# Fitting a nanobody to a bacterial TfoX N-terminal domain

The site on this bacterial TfoX N-terminal domain-containing protein posed a problem of mixed chemistry. It presented aromatic rings and methionines, many on loops, among charged side chains and backbone polar groups. A binder had to cover the greasy parts without stranding the polar ones, which give up their hydrogen bonds to water when buried.

Target sequence: MSRQFADHICDVLSPLGPVTARAMFGGFGIYLDGLMFGLIAWDTLFLKADDGNRAMFEDAGAARFKPWEDRPMTMPYWEVPADVLEDGAQLCAWGRAAFDAALRTRKPKSKRTGKGRR

Starting nanobody (VHH): QVQLQESGGGLVQAGGSLRLSCAASGTIDNFIAMGWYRQAPGKEREFVATIYWNGGTDYADSVKGRFTISRDNAKNTVYLQMNSLKPEDTAVYYCAVLLPARGRGEYDKEYWGQGTQVTVSS

In silico complex, binder last:
């Protein structure tokens, strides 16, 4: 049963904010501010990646989800290594990078509160 | 915008088989997960089966060994082969897909079909 693992991950990631887990597709999605940045499947944590944080996974030797299709153009979630999972500070750093990756692909971060020079 | 259309439901005798199909109306270049849920009258919707983008699968304990999820890459279609059906499998079956955000202010988002009825008579 994965709920206990999901709750643990949310607890460890709590320095990022009110991180929650939502059951989906036989596992869990990991959310902050309504934005999914993590996935738990087979009691394994995967975190969102893009060009901005992909190197930390590659440097750690983390296994990707193996491509089943001939050309997965984007592999949005990568497995978190066991040594990162066991280190709360590292997991938070990886979690923050994953959340930042999700933000980069979701929506513009611009705000127009009357300060625009145009 | 993705629309999902289930088909293949119907009435079948206990012990029989059905194959459900779920076709997407749009092109799905990538997906995080595709799968099936079901809802019997008076019960909450429950997970049945999923296939992930890496080809890995998962199943609810109640259907393991009897149901098989598969995918046709060319048609963006997912299938649920249901064997050894029991009256307890009677439900509306829903297809669902979780798609990644496409970098246009979108979220990773779930899409759902309208459902197809499966009725297993004893």
């Amino acid at each position: 049963m994965s709920r206990q693992f999901a709750d643990h991950i949310c607890d460890v990631l709590s320095p990022l904010g009110p991180v929650t887990a939502r059951a989906m597709f036989g596992g869990f999605g990991i959310y902050l501010d309504g934005l999914m940045f993590g996935l738990i499947a087979w009691d394994t944590l995967f975190l969102k990646a893009d060009d901005g944080n992909r190197a930390m996974f590659e440097d750690a030797g983390a296994a990707r989800f193996k491509p089943w299709e001939d050309r997965p153009m984007t592999m949005p979630y990568w497995e978190v290594p066991a040594d990162v999972l066991e280190d709360g500070a590292q997991l938070c750093a990886w979690g923050r990078a994953a959340f930042d990756a999700a933000l980069r692909t979701r929506k513009p971060k611009s705000k127009r509160t009357g300060k625009g020079r145009r | 915008q993705v629309q999902l259309q289930e088909s293949g439901g119907g009435l079948v005798q206990a012990g029989g088989s059905l194959r459900l199909s779920c076709a997407a109306s749009g092109t799905i270049d990538n997906f995080i997960a595709m799968g099936w849920y079901r809802q019997a009258p008076g019960k909450e919707r429950e997970f049945v089966a999923t296939i992930y983008w890496n080809g890995g699968t998962d199943y609810a304990d109640s259907v393991k060994g009897r149901f098989t999820i598969s995918r046709d890459n060319a048609k963006n279609t997912v299938y649920l082969q249901m064997n050894s059906l029991k009256p307890e499998d009677t439900a509306v079956y829903y297809c669902a897909v979780l798609l990644p955000a496409r970098g246009r202010g979108e979220y990773d988002k779930e899409y759902w079909g309208q459902g197809t009825q499966v009725t297993v008579s004893s």

Every structure and binding outcome here was computed by a structure prediction model, and none was measured at the bench. Numbering runs sequentially along each chain rather than following an antibody scheme.

At the start, binder A33, Y37, F47, T50, A96, L98 and E110 gathered around target F25. CDR2 reached toward target W42 and F65, while binder D108 in CDR3 paired with target K48. A script chose the mutations, and each candidate was built from and compared with the best design so far, called the parent.

## 1. Y52R and D108Y

Evaluating Y52R with D108Y suggested far poorer predicted binding. In the parent, Y52 in CDR2 hydrogen-bonded to the backbone of target F25 and lay against target A41 and W42. Binder D108 formed a salt bridge with target K48 and a hydrogen bond with target Y77.

The candidate could not be placed reliably, so its contacts were unknown. Putting a charge on a hydrophobic patch and removing a lysine's partner were both plausible costs, but they could not be separated. The starting design stayed the parent.

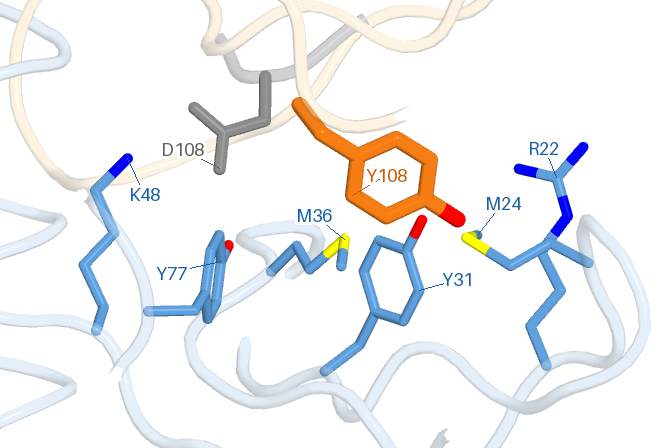
D108Y laid onto the parent's pose, with the old side chain gray, the new one orange and target residues, including M36, K48 and Y77, blue. In every panel, a dashed line is a polar contact in that particular model; the text goes by what most predictions agree on, which may be fewer bonds.

## 2. I32T

The I32T candidate was predicted to bind far less strongly than the parent and was dropped. I32 in CDR1 had rested against target Y77, and with threonine no dependable pose emerged. Threonine keeps isoleucine's branching but is shorter and carries a hydroxyl, so this spot probably needed nonpolar surface.

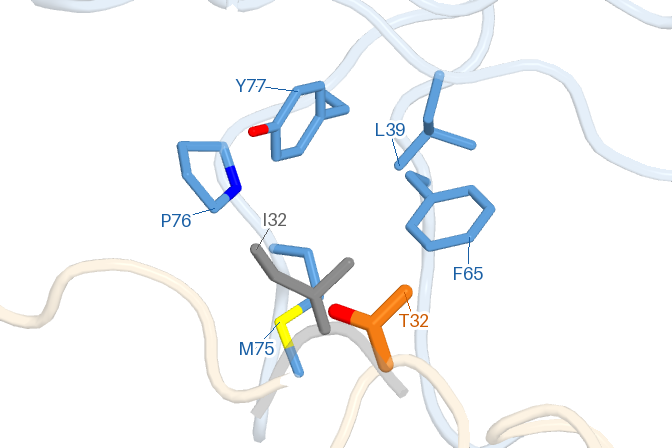
I32T beside target L39, F65, M75 and Y77.

## 3. Y52W

For Y52W, the computed consequence for complex formation was a gain. Tryptophan gave up tyrosine's hydrogen bond to the target F25 backbone, but kept contact with target A41 and W42 and added packing against F25 and L39. Meanwhile, binder T50 picked up a hydrogen bond to that backbone.

The larger ring apparently covered more hydrophobic surface while a neighbor took over the polar job. Y52W was carried forward.

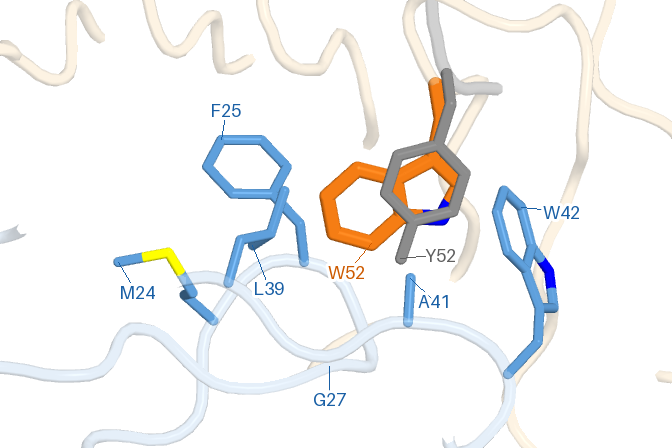
Y52W among target F25, L39, A41 and W42.

## 4. D58L

Placed in the new parent, D58L seemed inconsequential for predicted binding. D58 in CDR2 had hydrogen-bonded to target W42. Leucine instead leaned on target G26 and W42, and binder L98 gained contact with target M24. The added packing may have roughly repaid the lost bond, and the parent was kept.

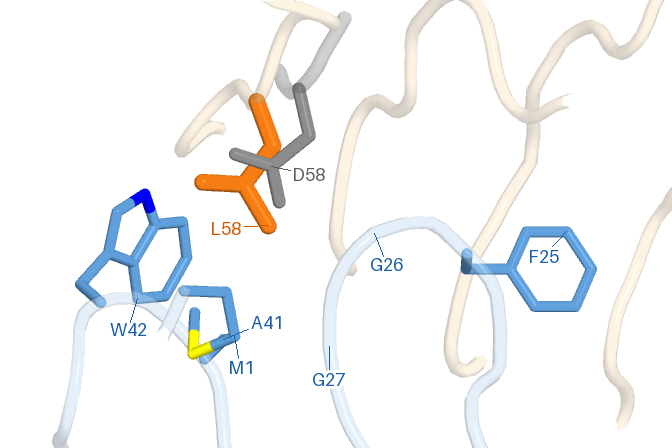
D58L near target F25, G26 and W42.

## 5. A96Y

For A96Y, the modelled binding verdict was strongly unfavorable. Both alanine and tyrosine at this CDR3 position touched target F25. New contacts even appeared elsewhere: binder D29 formed a salt bridge with target R71, binder Y107 met target L35, and binder W112 met target F25.

Those contacts did not explain the loss, though a bulky ring may have crowded the space that received F25. The mutation was discarded.

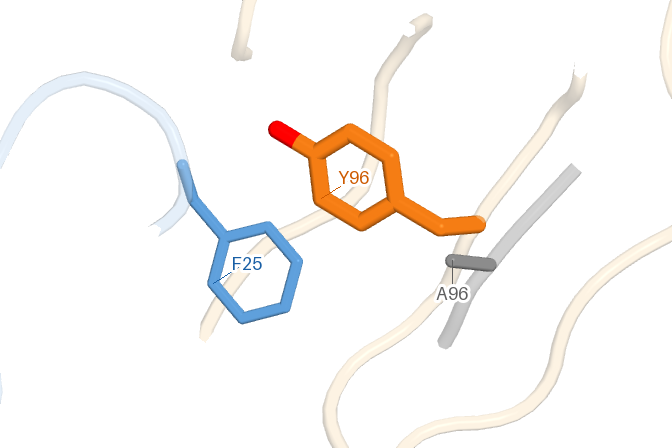
A96Y next to target F25.

## 6. G103A and E110D

Benchmarked against the parent, G103A with E110D ranked far lower for predicted binding. In CDR3, position 103 only grazed target T105 as either residue. Shortening E110 to aspartate left it scarcely reaching target F25, and the binder shifted on the target.

Lost reach could have been responsible, as could the reduced backbone freedom of alanine. Neither mutation was isolated, and neither was kept.

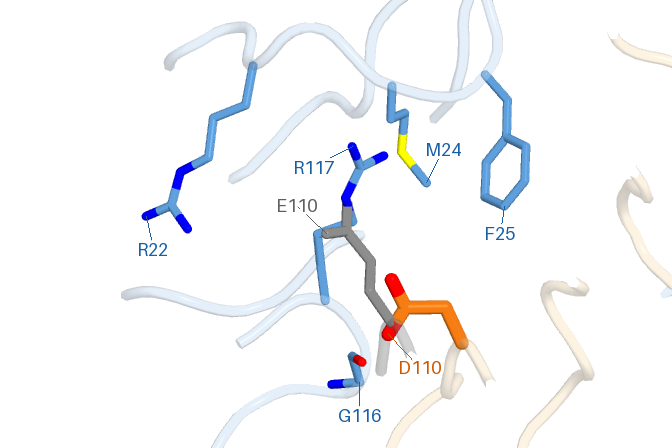
E110D with target R22, M24 and F25.

## 7. Y107L

Assessing Y107L suggested essentially unchanged binding in the model. Y107 in CDR3 had no consistent partner on the target, whereas leucine settled against target R106. Arginine's hydrocarbon stem can support such packing, but here it brought no evident benefit, so the parent stood.

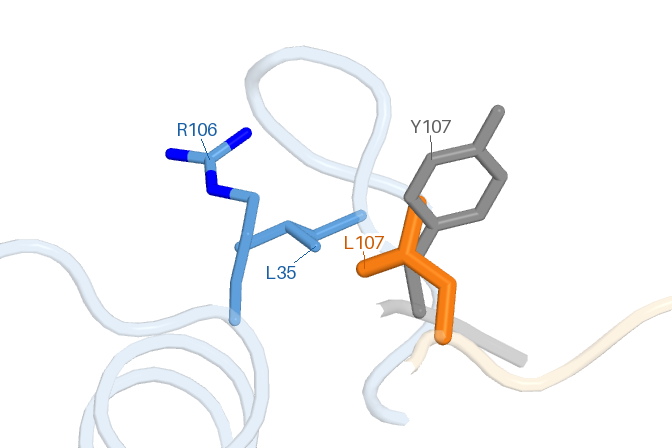
Y107L with target L35 and R106.

## 8. D58A and G105V

With D58A and G105V, the candidate was expected to bind about as strongly as the parent. Binder position 58 lost its hydrogen bond to target W42, and position 105 in CDR3 lost its backbone-to-backbone bonds with target T105, R106 and K107. Neither replacement held a steady contact. Binder E106 gained packing against target R106, while binder R71 came near the like-charged target R71.

The lost bonds were apparently dispensable or compensated for. Neither mutation was carried forward.

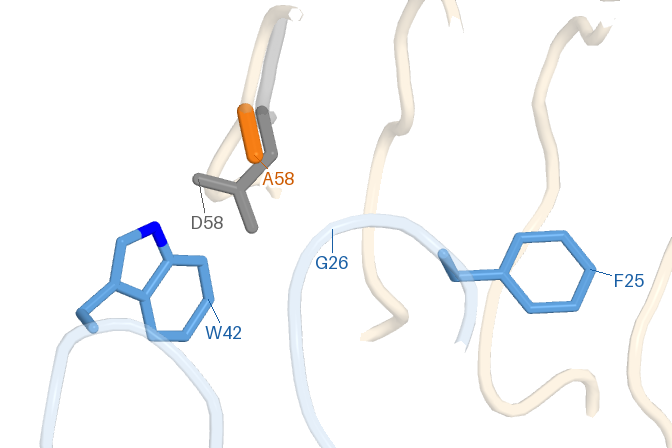
D58A near target F25, G26 and W42.

## 9. G56S

G56S made no appreciable difference to predicted complex formation. Glycine at this CDR2 position had only brushed target W42. Serine packed against that ring, and binder W53 now did too. Such a small side chain perhaps added too little to matter, and the parent was retained.

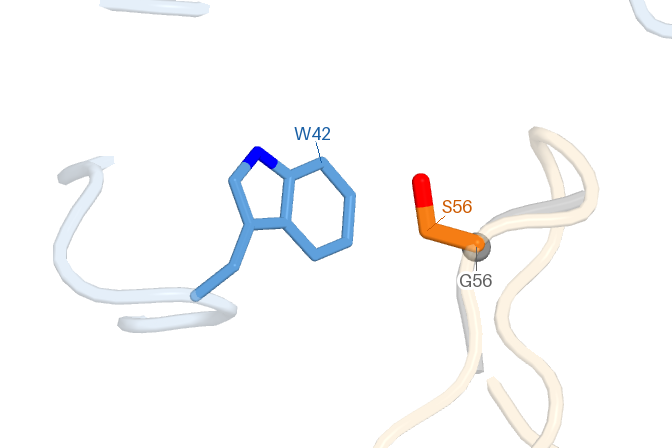
G56S beside target W42.

## 10. W52V

In the model, W52V seemed highly unfavorable to binding. Tryptophan had spanned target F25, L39, A41 and W42, but valine made only a glancing contact with target W68 in a shifted pose. Binder T50 lost its hydrogen bond to the target F25 backbone, and binder N54 came away from target W42.

Given the earlier tyrosine and tryptophan results, position 52 appeared to need a broad ring as well as hydrophobicity. W52 stayed.

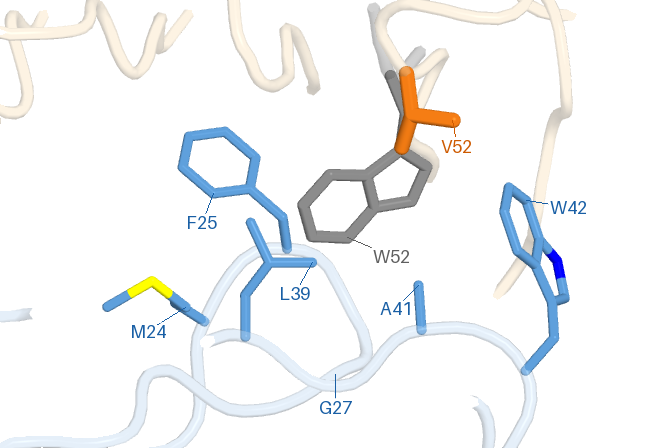
W52V with target F25, L39, A41 and W42.

## 11. A96M

Turning to A96M, the predicted binding verdict was unfavorable. Methionine touched target F25 as alanine had, but binder E110 lost its contact with that ring. The penalty was smaller than with tyrosine, as might be expected if space was tight and a flexible chain fitted more easily than a rigid ring. Alanine was kept.

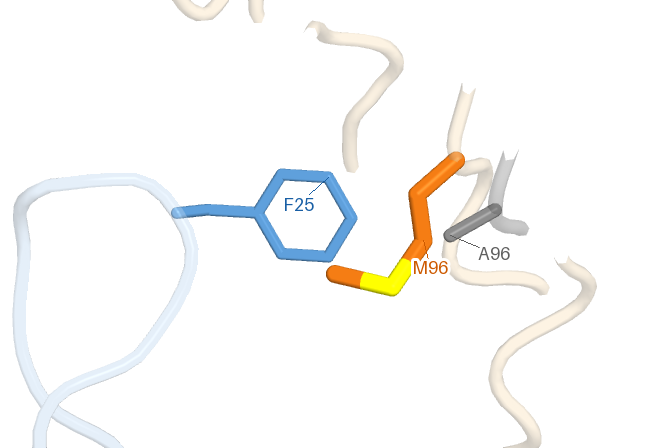
A96M next to target F25.

## 12. T50L and G105A

Compared with the parent, T50L with G105A ranked far lower for computed binding and was rejected. T50 in CDR2 had packed against target F25 and hydrogen-bonded to its backbone, while binder G105 had bonded to the backbone of target T105, R106 and K107. The candidate gave no trustworthy pose.

Since valine at 105 had been tolerated in candidate 8, suspicion fell on T50L, which removed a hydroxyl and added bulk. It was never tested alone, however.

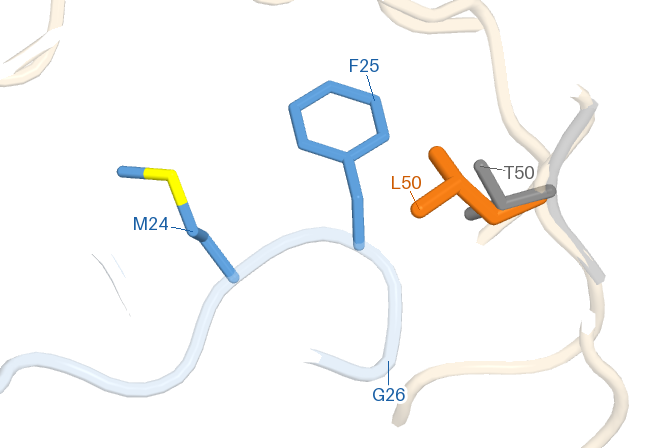
T50L laid onto the parent's pose, with target M24, F25 and G26.

## 13. G56R

Evaluating G56R pointed to better predicted binding. Arginine lay against target W42, which glycine had hardly reached, and binder N30 gained a hydrogen bond to the backbone of target T74.

Serine had also touched W42 without benefit, so the kind of contact probably mattered. Arginine offers a long stem and a flat, positively charged end, both suited to an electron-rich indole, although a cation–π interaction remained an inference. G56R joined Y52W in the parent.

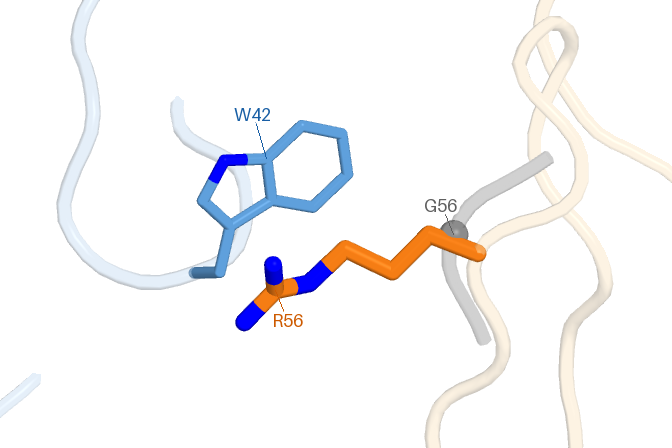
G56R beside target W42.

## 14. A96N and R104H

The candidate carrying A96N and R104H was predicted to bind about as well as its parent. Asparagine preserved alanine's contact with target F25. In CDR3, binder R104 had hydrogen-bonded to the backbone of target R104 and touched target K109. Histidine lost that bond but lay along target K107, P108 and K109.

Asparagine is smaller than methionine or tyrosine, which fitted a size limit at 96, though the two mutations might have offset each other. Neither was adopted.

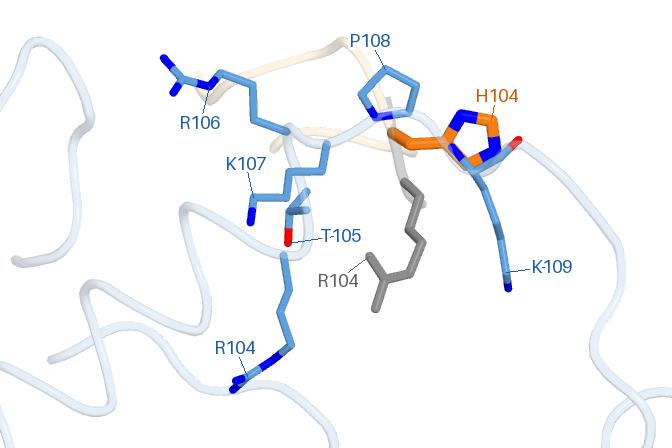
Binder R104H alongside target residues R104 through K109.

## 15. G35Y

For G35Y, the modelled consequence was a large loss of binding. Glycine at this CDR1 position had only skimmed target F25. Tyrosine packed against it, but binder A33 lost its own F25 contact, and binder N30 lost its packing and hydrogen bond with target T74.

As at position 96, the ring probably took up room that target F25 needed. The parent was unchanged.

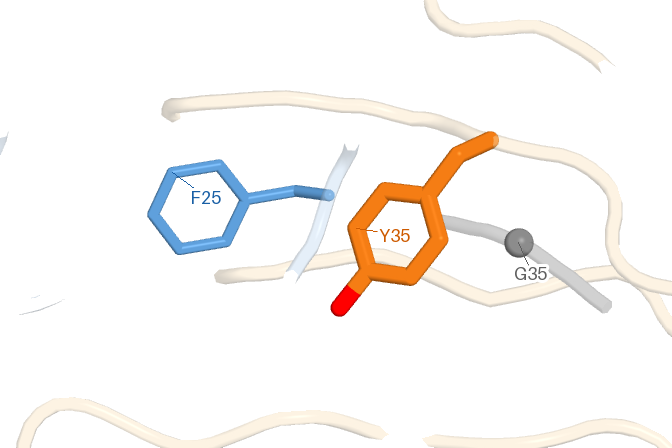
G35Y next to target F25.

## 16. Y107V and D108E

Introduced together, Y107V and D108E seemed favorable to predicted binding. Valine rested on target R106, where tyrosine had lacked a steady contact. Glutamate kept aspartate's salt bridge to target K48 and its hydrogen bond and packing with target Y77, and also reached target M36.

Elsewhere, binder I32 met target L39, binder W52 met target G27, and the backbone of binder A101 hydrogen-bonded to target K48. Binder N30 let go of target T74.

Glutamate's extra methylene may have added packing while preserving the charge pair. The neutral Y107L result hinted at that reading, but neither mutation was isolated. Both were carried forward.

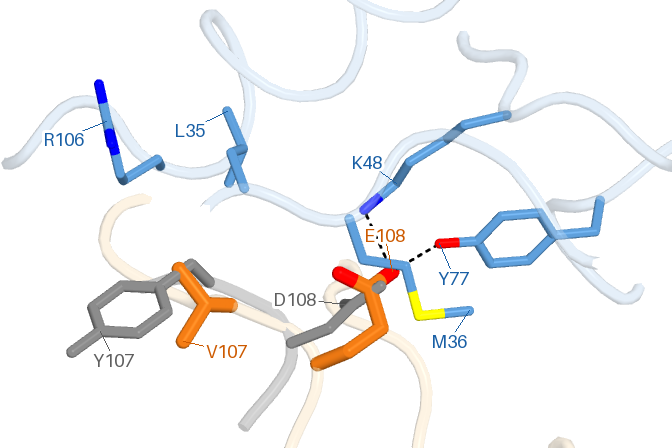
D108E and Y107V with target L35, M36, K48, Y77 and R106.

## 17. N54L

On N54L, the computed binding verdict was neutral. Asparagine and leucine at this CDR2 position both lay against target W42, so extra hydrophobicity apparently bought nothing. The parent was kept.

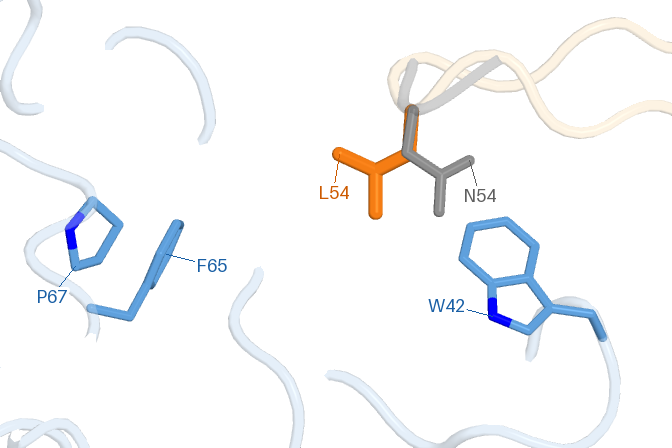
N54L near target W42, F65 and P67.

## The final design and what the target favored

The best design was candidate 16, carrying Y52W, G56R, Y107V and D108E. It was predicted to bind far better than the starting nanobody, with a confidently modelled interface.

Final sequence: QVQLQESGGGLVQAGGSLRLSCAASGTIDNFIAMGWYRQAPGKEREFVATIWWNGRTDYADSVKGRFTISRDNAKNTVYLQMNSLKPEDTAVYYCAVLLPARGRGEVEKEYWGQGTQVTVSS

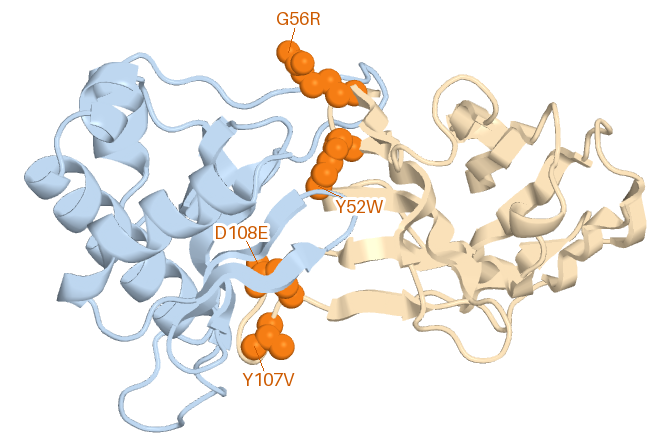
The whole final complex, with the target pale blue, the binder pale orange and the side chains that differ from the start as orange spheres.

The predictions favored a pocket that left room for target F25. Binder A33, Y37, F47, T50, A96 and L98 lined it, with Y37 and T50 also hydrogen-bonding to the F25 backbone. Small residues suited binder positions 35 and 96.

Around target L39 and W42, the predictions preferred a broad aromatic at binder position 52, with tryptophan the best of those tried, and arginine at 56. Nonpolar I32 and the untested W53 of the binder covered the patch around target L39 and M75. An acid at binder position 108 met target K48 and Y77, and did best as glutamate alongside V107. The substitutions tried at binder positions 54 and 58 made little difference.

The predictions argued against bulk at binder positions 35 and 96, a smaller polar residue at 32 and a small aliphatic one at 52. Less certainly, because these mutations came in pairs, they also argued against replacing T50, putting a charge at 52, removing the acid at 108 or shortening E110.